Client: The target is the ribonuclease P protein component from a Parachlamydiaceae bacterium.

Target sequence: MIFSFPKAVRLRSRRDYKRMAKHFSRHEGNFLIIDEKISRLPEIRLGITVTKRFGDAHHRNRLKRIVREAFRLCYADLRKGIDINVRPLVKARLATVLEIQSELKKFFGS

Starting minibinder sequence: MLKLIFEKEVSDIDEAASVFEDVIEELKKNASEEEKAELEEVLEYFKGQVGFLDDEALIFDVEAGGKKYTIVVAYVDGIYTIQVFQ

This is the structural model for those sequences.
């Protein structure tokens, strides 16, 4: 039998949100907002979160596809030992693979 | 004393983030400018953290229209649960 207890983080005020935000590694570019978490693995792992407010299914699927392609193409050049979560800004609707690759290298190039 | 006023379970991270965003936007409809600013900070914090949840929950105490709400987001066994209490 597996019995799991969820851990909980409670944020009670605007001061708490601002204090916690200062402790996260967040990178904001022209196309992407990327949050970073230290990992014990000797790799960089990609997550992508795209809400319906970004666009329709076509735009959301395209964004995920170009981010995954850019990530794959520059993987060897990226800093390891982290997990990242990528969220698009509205400008990313028309971004190219090369533009996304440039932002990934800007934030995580090694 | 807390009353559950909203609950949704989803397995997809994009849908979870969309549901949370919808909750925040609903609360903003009757919020003061100061309350709206705090709700936006909560939304931005959540959007940055949702991709890293693993058998854990985030609990946000917020105000809108002078009323207090508690928002709980949990990810356990592949399911995101978003709850709002008043």
């Amino acid at each position: 039998m597996i019995f799991s207890f969820p851990k909980a983080v409670r944020l009670r005020s605007r001061r708490d949100y601002k204090r916690m935000a200062k402790h996260f590694s967040r990178h904001e570019g022209n196309f992407l907002i990327i949050d970073e978490k230290i990992s014990r693995l000797p790799e960089i792992r990609l997550g992508i979160t795209v809400t319906k407010r970004f666009g329709d299914a076509h735009h959301r699927n395209r964004l995920k596809r170009i981010v995954r392609e850019a990530f794959r193409l520059c993987y060897a050049d990226l800093r390891k030992g982290i997990d990242i979560n990528v969220r698009p800004l509205v400008k990313a609707r028309l971004a190219t693979v090369l533009e996304i690759q440039s932002e990934l290298k800007k934030f995580f190039g090694s | 004393m807390l009353k559950l006023i909203f609950e949704k379970e989803v397995s997809d991270i994009d849908e979870a983030a969309s549901v949370f965003e919808d909750v925040i936007e609903e609360l903003k409809k009757n919020a003061s400018e100061e309350e709206k600013a705090e709700l936006e900070e909560v939304l931005e914090y959540f959007k940055g953290q949702v991709g890293f949840l693993d058998d854990e929950a985030l609990i946000f105490d917020v105000e809108a229209g002078g009323k207090k709400y508690t928002i709980v987001v949990a990810y356990v066994d592949g399911i995101y649960t978003i709850q709002v209490f008043q």

Consultant: The structures and binding effects discussed here are all computational predictions, with no experimental measurements behind them.

Client: What happens with D22→Q + A57→V + I59→S in the binder?

Consultant: D22 forms salt bridges with the target's K52 and R53, while A57 and I59 pair backbones with its K7, V9 and L11. The variant is predicted to be very harmful, and no reliable pose emerges. Lost charge or a disturbed strand pairing could be responsible.

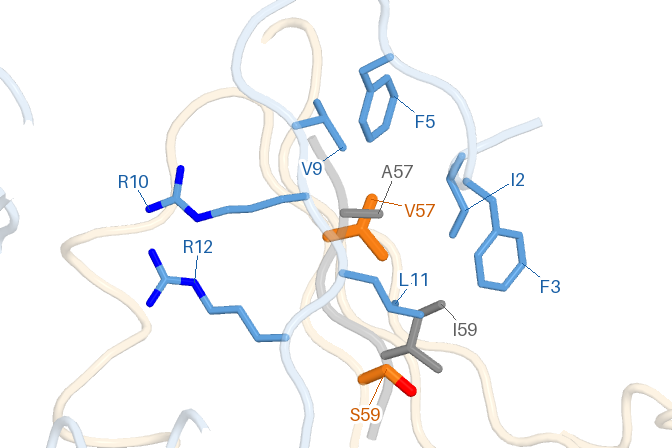
I59→S and A57→V near target V9, R10 and L11, with old side chains gray, new ones orange and target residues blue. The close-ups each come from a single predicted structure, whose polar contacts are dashed; the text counts only contacts that most of the models share.

Client: And E21→S + E56→D?

Consultant: E21 hydrogen-bonds to the target's T51 and forms a salt bridge with its R53; E56 rests against its K7. Binding is predicted to weaken greatly, again without a trustworthy pose. Serine gives up the charge and aspartate shortens the reach, and either might matter.

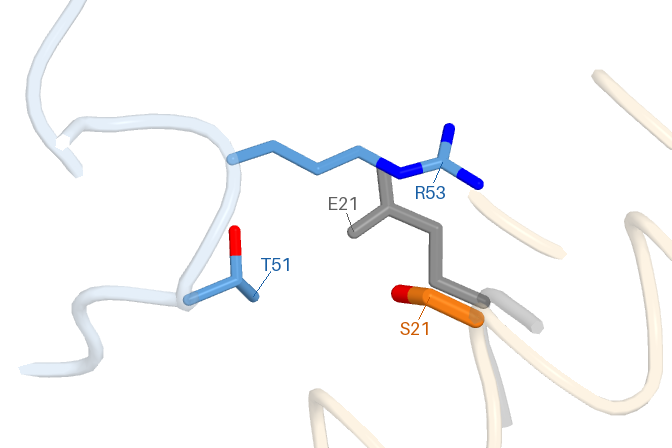
E21→S with target T51 and R53.

Client: What about S18→D + D55→N?

Consultant: S18 touches the target's K52 and hydrogen-bonds to its backbone, and D55 pairs backbones with target K7. The modelled interaction gets stronger, making this the incumbent. D18 keeps the hydrogen bond and adds contact with target T51, although N55 only grazes the target and binder E21 loses its bond to T51. An acid plausibly suits this basic patch, but the changes aren't tested separately.

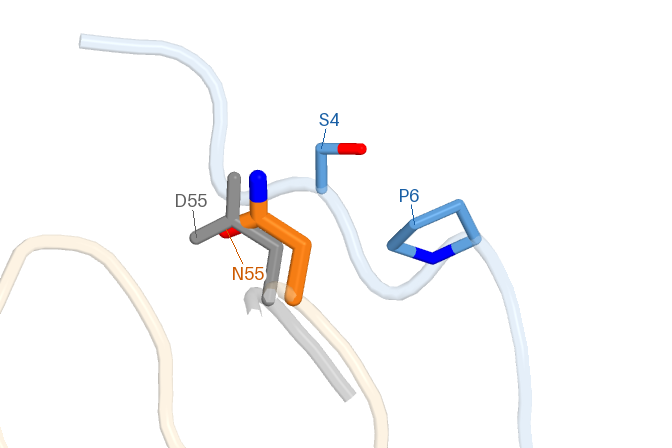
D55→N with target S4 and P6.

Client: How does Y45→I + G48→R fare?

Consultant: Y45 lies against the target's L11, M20 and A21, while G48 skims its R26 and D35. This pair is predicted to diminish binding. I45 touches target Y17 instead, and R48 meets D35 but brings a positive charge close to R26. Repulsion there may explain why binder E44 loses its backbone hydrogen bond to R26.

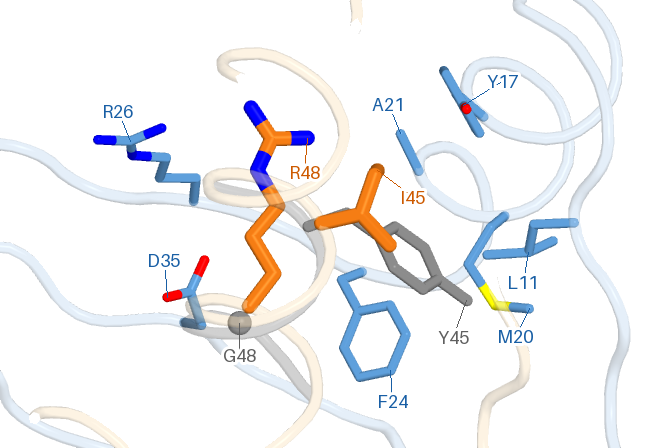
Y45→I and G48→R with target L11, Y17, M20, R26 and D35.

Client: What does D18→Y + E44→Q do?

Consultant: D18 sits against the target's T51 and K52, and E44 makes salt bridges with its R26 and R87. The change to both is predicted to weaken binding severely, leaving no dependable pose. Removing acids that face a basic surface is a likely cause, as is the bulk of tyrosine.

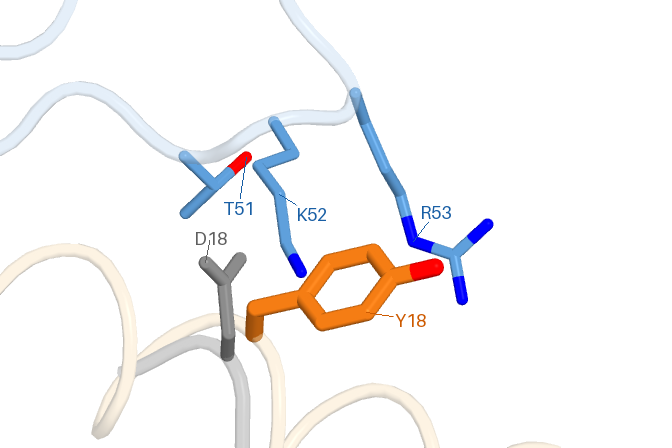
D18→Y with target T51, K52 and R53.

Client: And F60→K alone?

Consultant: F60 leans on the target's L11. The swap is predicted to be harmless, with no real gain either, so the incumbent stays. K60 finds no lasting partner and the binder adopts a different pose, so this says little about whether lysine fits the original arrangement.

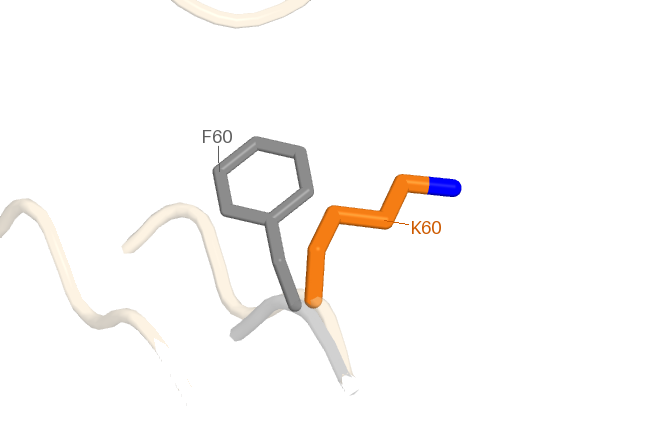
F60→K, with the old binder overlaid on the new pose and no target residue near enough to draw.

Client: What about A37→Q + E38→W + F60→M?

Consultant: A37 has no regular partner, E38 only brushes the target's S13, R14 and Y17, and F60 touches its L11. Together these are predicted to boost binding, and the variant becomes the incumbent. Q37 hydrogen-bonds to target R14, W38 settles against S13, R14 and Y17, and M60 reaches Y17. A broad ring suits arginine and tyrosine neighbours, though any of the changes could contribute.

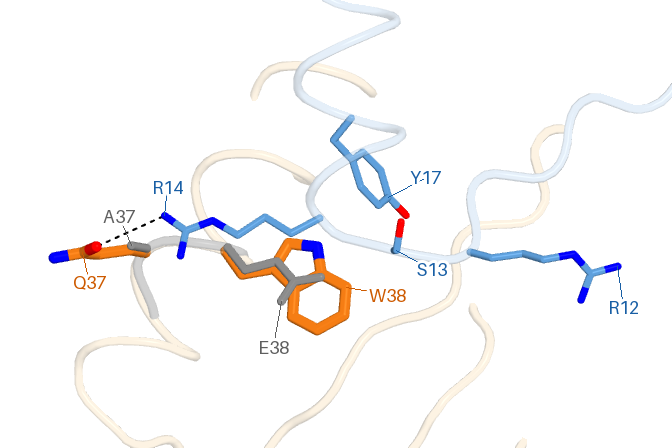
E38→W and A37→Q with target R12, S13, R14 and Y17.

Client: How about Q37→I + Q83→E?

Consultant: Q37 has that hydrogen bond to the target's R14, while Q83 has no consistent target contact. The modelled interaction gets weaker. I37 cannot make the bond and scarcely meets R14, and E83 still finds no partner. The missing polar group may be the cost, though binder E44 also loses its salt bridge to target R26.

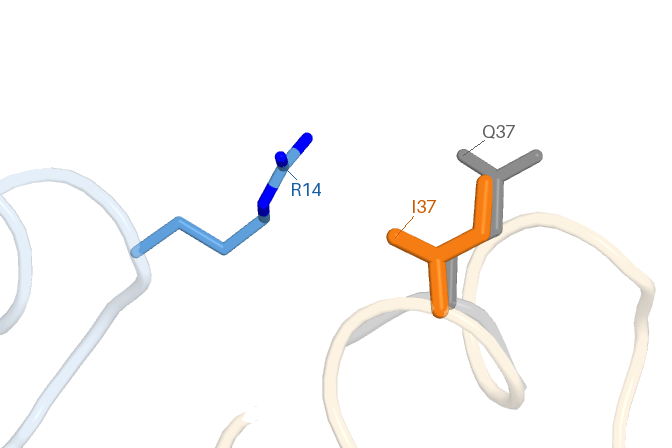
Q37→I with target R14.

Client: And Y45→V by itself?

Consultant: In the incumbent, Y45 touches the target's L11, Y17, M20 and F24. Valine is predicted to be helpful and is carried forward. It keeps contact with Y17, M20 and F24, and binder Q49 now reaches M20, although binder E44 loses its bridge to target R87. A compact side chain may let the helix seat better. The similar isoleucine came with G48→R, so that earlier loss needn't be its doing.

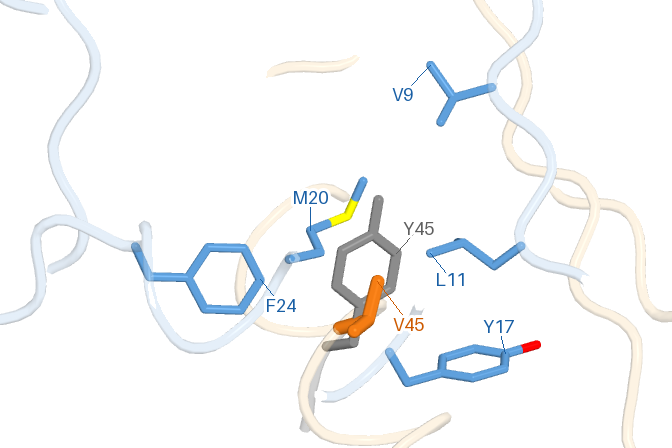
Y45→V with target V9, L11, Y17, M20 and F24.

Client: What happens with M60→F + D61→E?

Consultant: M60 touches the target's Y17. D61 forms a salt bridge with its R10, pairs backbones with L11, touches R12 and makes a backbone hydrogen bond to Y17. The variant is predicted to weaken binding. F60 contacts L11 instead, and E61 keeps its other partners but not Y17. Letting go of that tyrosine may be the reason.

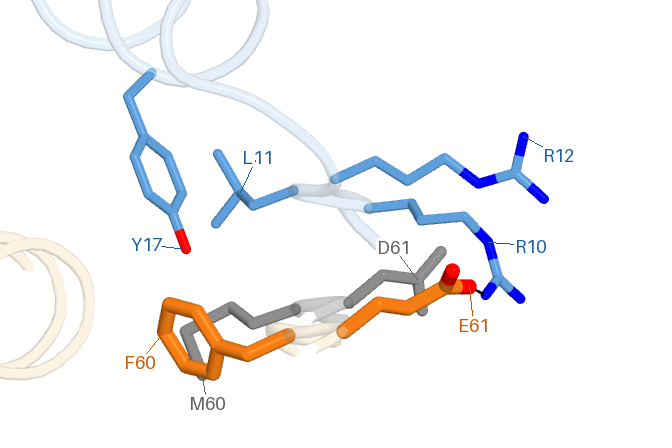
D61→E and M60→F with target R10, L11, R12 and Y17.

Client: What about E44→D + G51→F?

Consultant: E44 forms a salt bridge with the target's R26, and G51 just skims its N85. These changes are predicted to strengthen binding, giving a new incumbent. D44 preserves the bridge, while F51 lies against target G47, I84 and N85, taking over the latter residues from binder F52. The ring probably covers surface that glycine cannot, although its effect isn't isolated.

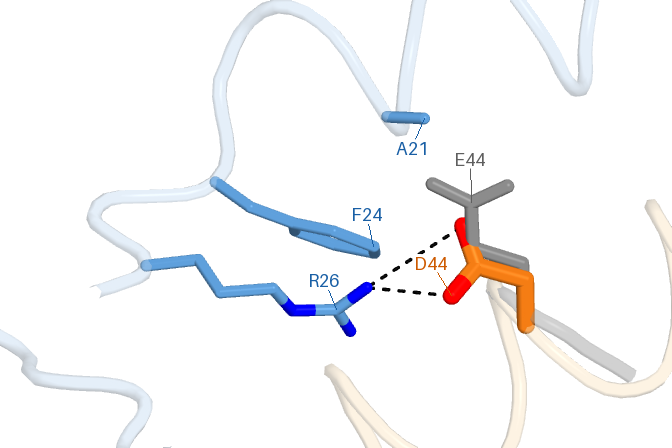
E44→D with target A21, F24 and R26.

Client: And E21→K?

Consultant: E21 rests on the target's T51 and R53, with a salt bridge to R53. Reversing its charge is predicted to diminish binding drastically. K21 has no stable contact, and binder D14 loses its hold on target V50 and K64. Repulsion from R53 probably pushes this helix away.

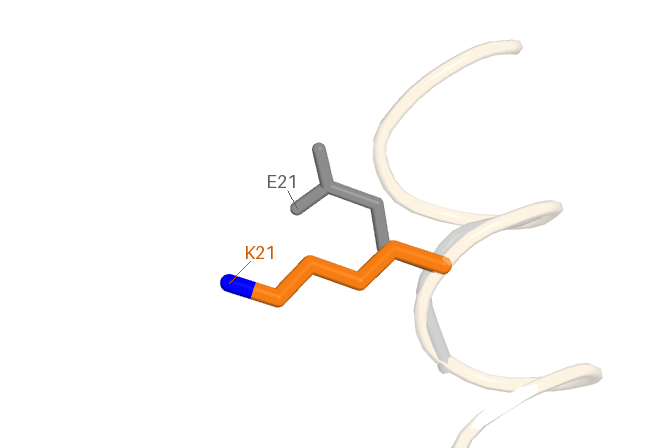
E21→K, with the old binder overlaid on the new pose and no target residue near enough to draw.

Client: How does I13→Q + W38→F + K47→L do?

Consultant: I13 grazes the target's I48 and T49, W38 covers its S13, R14 and Y17, and K47 lies against its R87 despite their like charges. The combination is predicted to be harmful. Q13 hydrogen-bonds to target I48 and T49, and L47 adds T49, T51 and N85. However, F38 misses S13 and binder D14 leaves target V50, losses that may outweigh the gains.

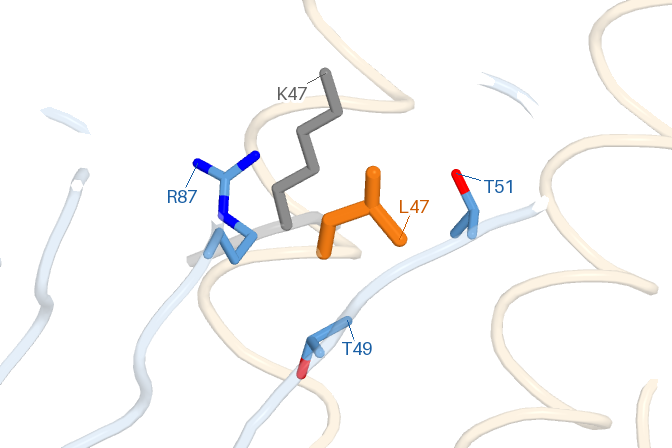
K47→L with target T49, T51 and R87.

Client: What about K47→I + Q49→E?

Consultant: K47 sits beside the target's R87, and Q49 touches its M20 and F24. Here the modelled interaction gets weaker. I47 removes the like-charge pairing and reaches target T49, while E49 adds a salt bridge to target K37. Those contacts don't explain the result, though binder D14 and D18 do lose packing against target V50 and T51.

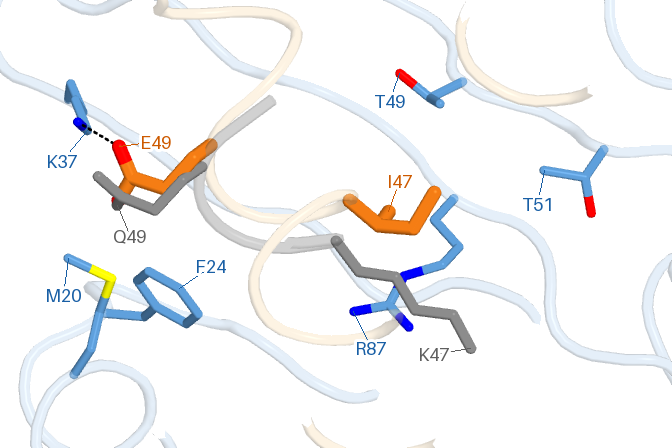
K47→I and Q49→E with target M20, F24, K37, T49, T51 and R87.

Client: And F52→L?

Consultant: F52 spreads across the target's D35, E36, K37 and D83. Leucine is predicted to be highly harmful. It retains only K37, and binder F51 shifts from target G47 to D35. The broad aromatic face seems to matter here, since hydrophobicity alone doesn't replace it.

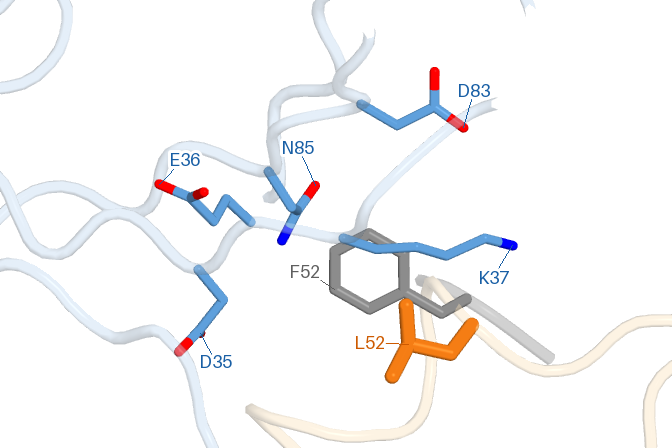
F52→L with target D35, E36, K37, D83 and N85.

Client: What does E21→S + E34→K + D61→Y do?

Consultant: E21, E34 and D61 form salt bridges with the target's R53, R14 and R10, respectively. Binding is predicted to weaken sharply. S21 hardly reaches R53, K34 has no steady partner, and Y61 trades its bridge for a hydrogen bond while losing target Y17. The missing charge pairs probably add up.

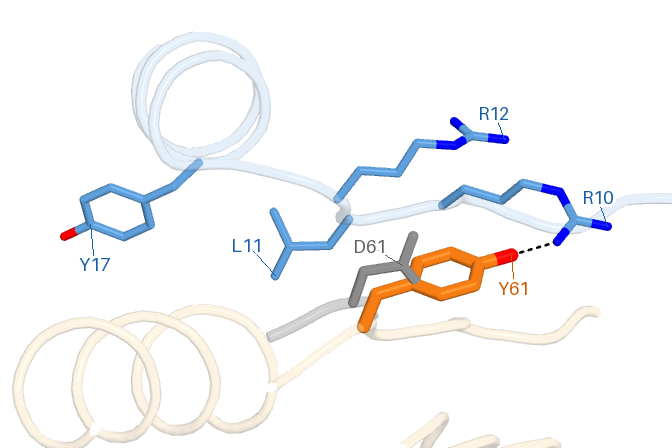
D61→Y with target R10, L11, R12 and Y17.

Client: How about I13→E + E56→K?

Consultant: I13 lightly touches the target's I48 and T49, and E56 has a salt bridge with its K7. The modelled interaction gets much weaker. E13 remains marginal, while K56 loses the bridge and lands near the target's positive K37. That reversal is the likelier cause, though it isn't tested alone.

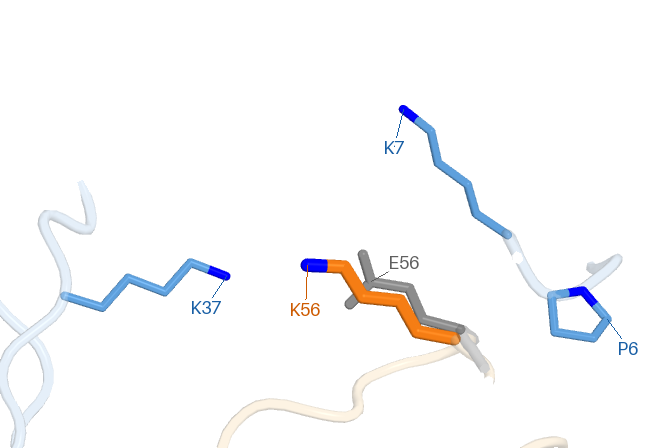
E56→K with target P6, K7 and K37.

Client: And D22→A + L58→I?

Consultant: In the incumbent, D22 only brushes the target's R53, and L58 its V9. The pair is predicted to diminish binding greatly. A22 loses contact and I58 touches target L11, while binder D14 moves from target V50 and K64 to T51 and R53. The local contacts don't account for so large a loss, but a shifted helix might.

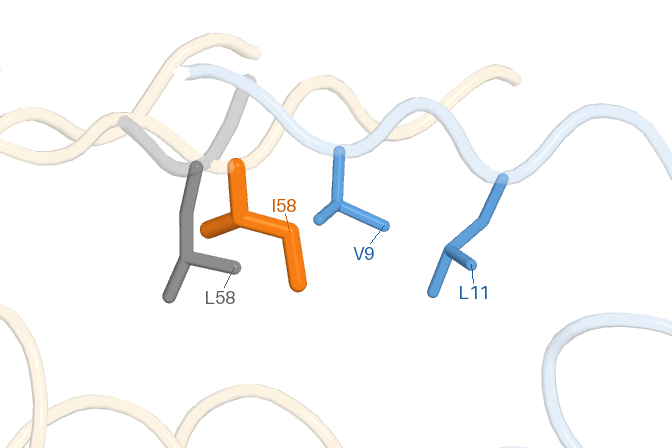
L58→I with target V9 and L11.

Client: What about I13→L + V42→I + K47→A?

Consultant: I13 skims the target's I48 and T49, V42 rests on its Y17, and K47 on its R87. This variant is predicted to be harmful. L13 contacts T49, while I42 and A47 keep the same partners. The reason is unclear, although binder K28 now comes close to the similarly charged target R53.

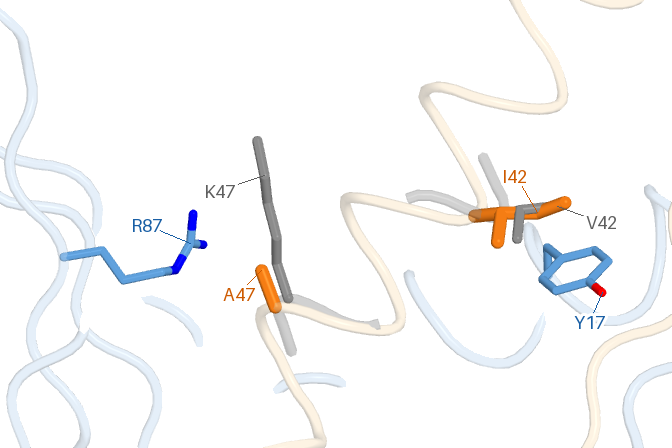
K47→A and V42→I with target Y17 and R87.

Client: Which design comes out best overall?

Consultant: The incumbent carrying S18→D + A37→Q + E38→W + E44→D + Y45→V + G51→F + D55→N + F60→M. It is predicted to bind far more strongly than the start, and its interface is modelled with confidence.

Its sequence: MLKLIFEKEVSDIDEAADVFEDVIEELKKNASEEEKQWLEEVLDVFKGQVFFLDNEALIMDVEAGGKKYTIVVAYVDGIYTIQVFQ

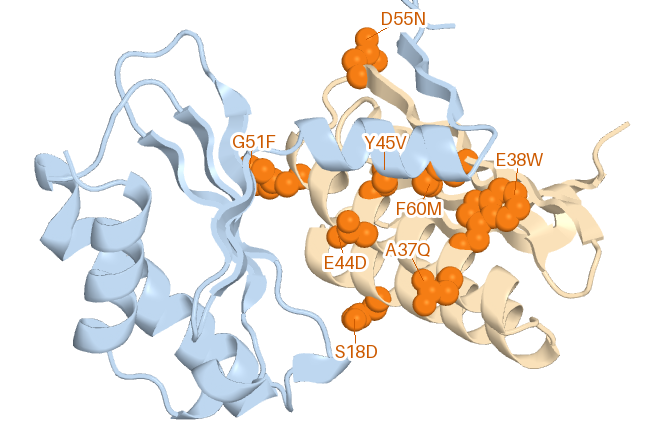
The whole final complex, with the target pale blue, the binder pale orange and side chains that differ from the start as orange spheres.

Client: So what does this target want from a binder?

Consultant: The predictions favor acids facing its basic residues. On the binder's first helix, D14 meets target K64, D18 sits by K52, and E21 pairs with R53. On the second, E34 and E41 pair with target R14, and D44 with R26. Binder residues 55 to 61 run alongside the target's strand from K7 to L11, pairing backbones, with E56 and D61 engaging target K7 and R10.

They also favor packing of the right size: a compact valine at binder position 45 against target Y17, M20 and F24, and phenylalanine at 52 across target D35 to K37. Binder W38 and M60 near target Y17, F51 by target I84 and N85, and a polar Q37 are supported too, though only in combinations.

The clearest things to avoid are a positive charge at binder position 21 and shrinking F52 to leucine. Variants that remove the acid at 22 or put positive charges at 34, 48 or 56 also fare poorly in the predictions, always alongside other changes. So does every variant replacing K47, despite its awkward place beside target R87, which suggests that tidier local contacts need not strengthen the modelled interface as a whole.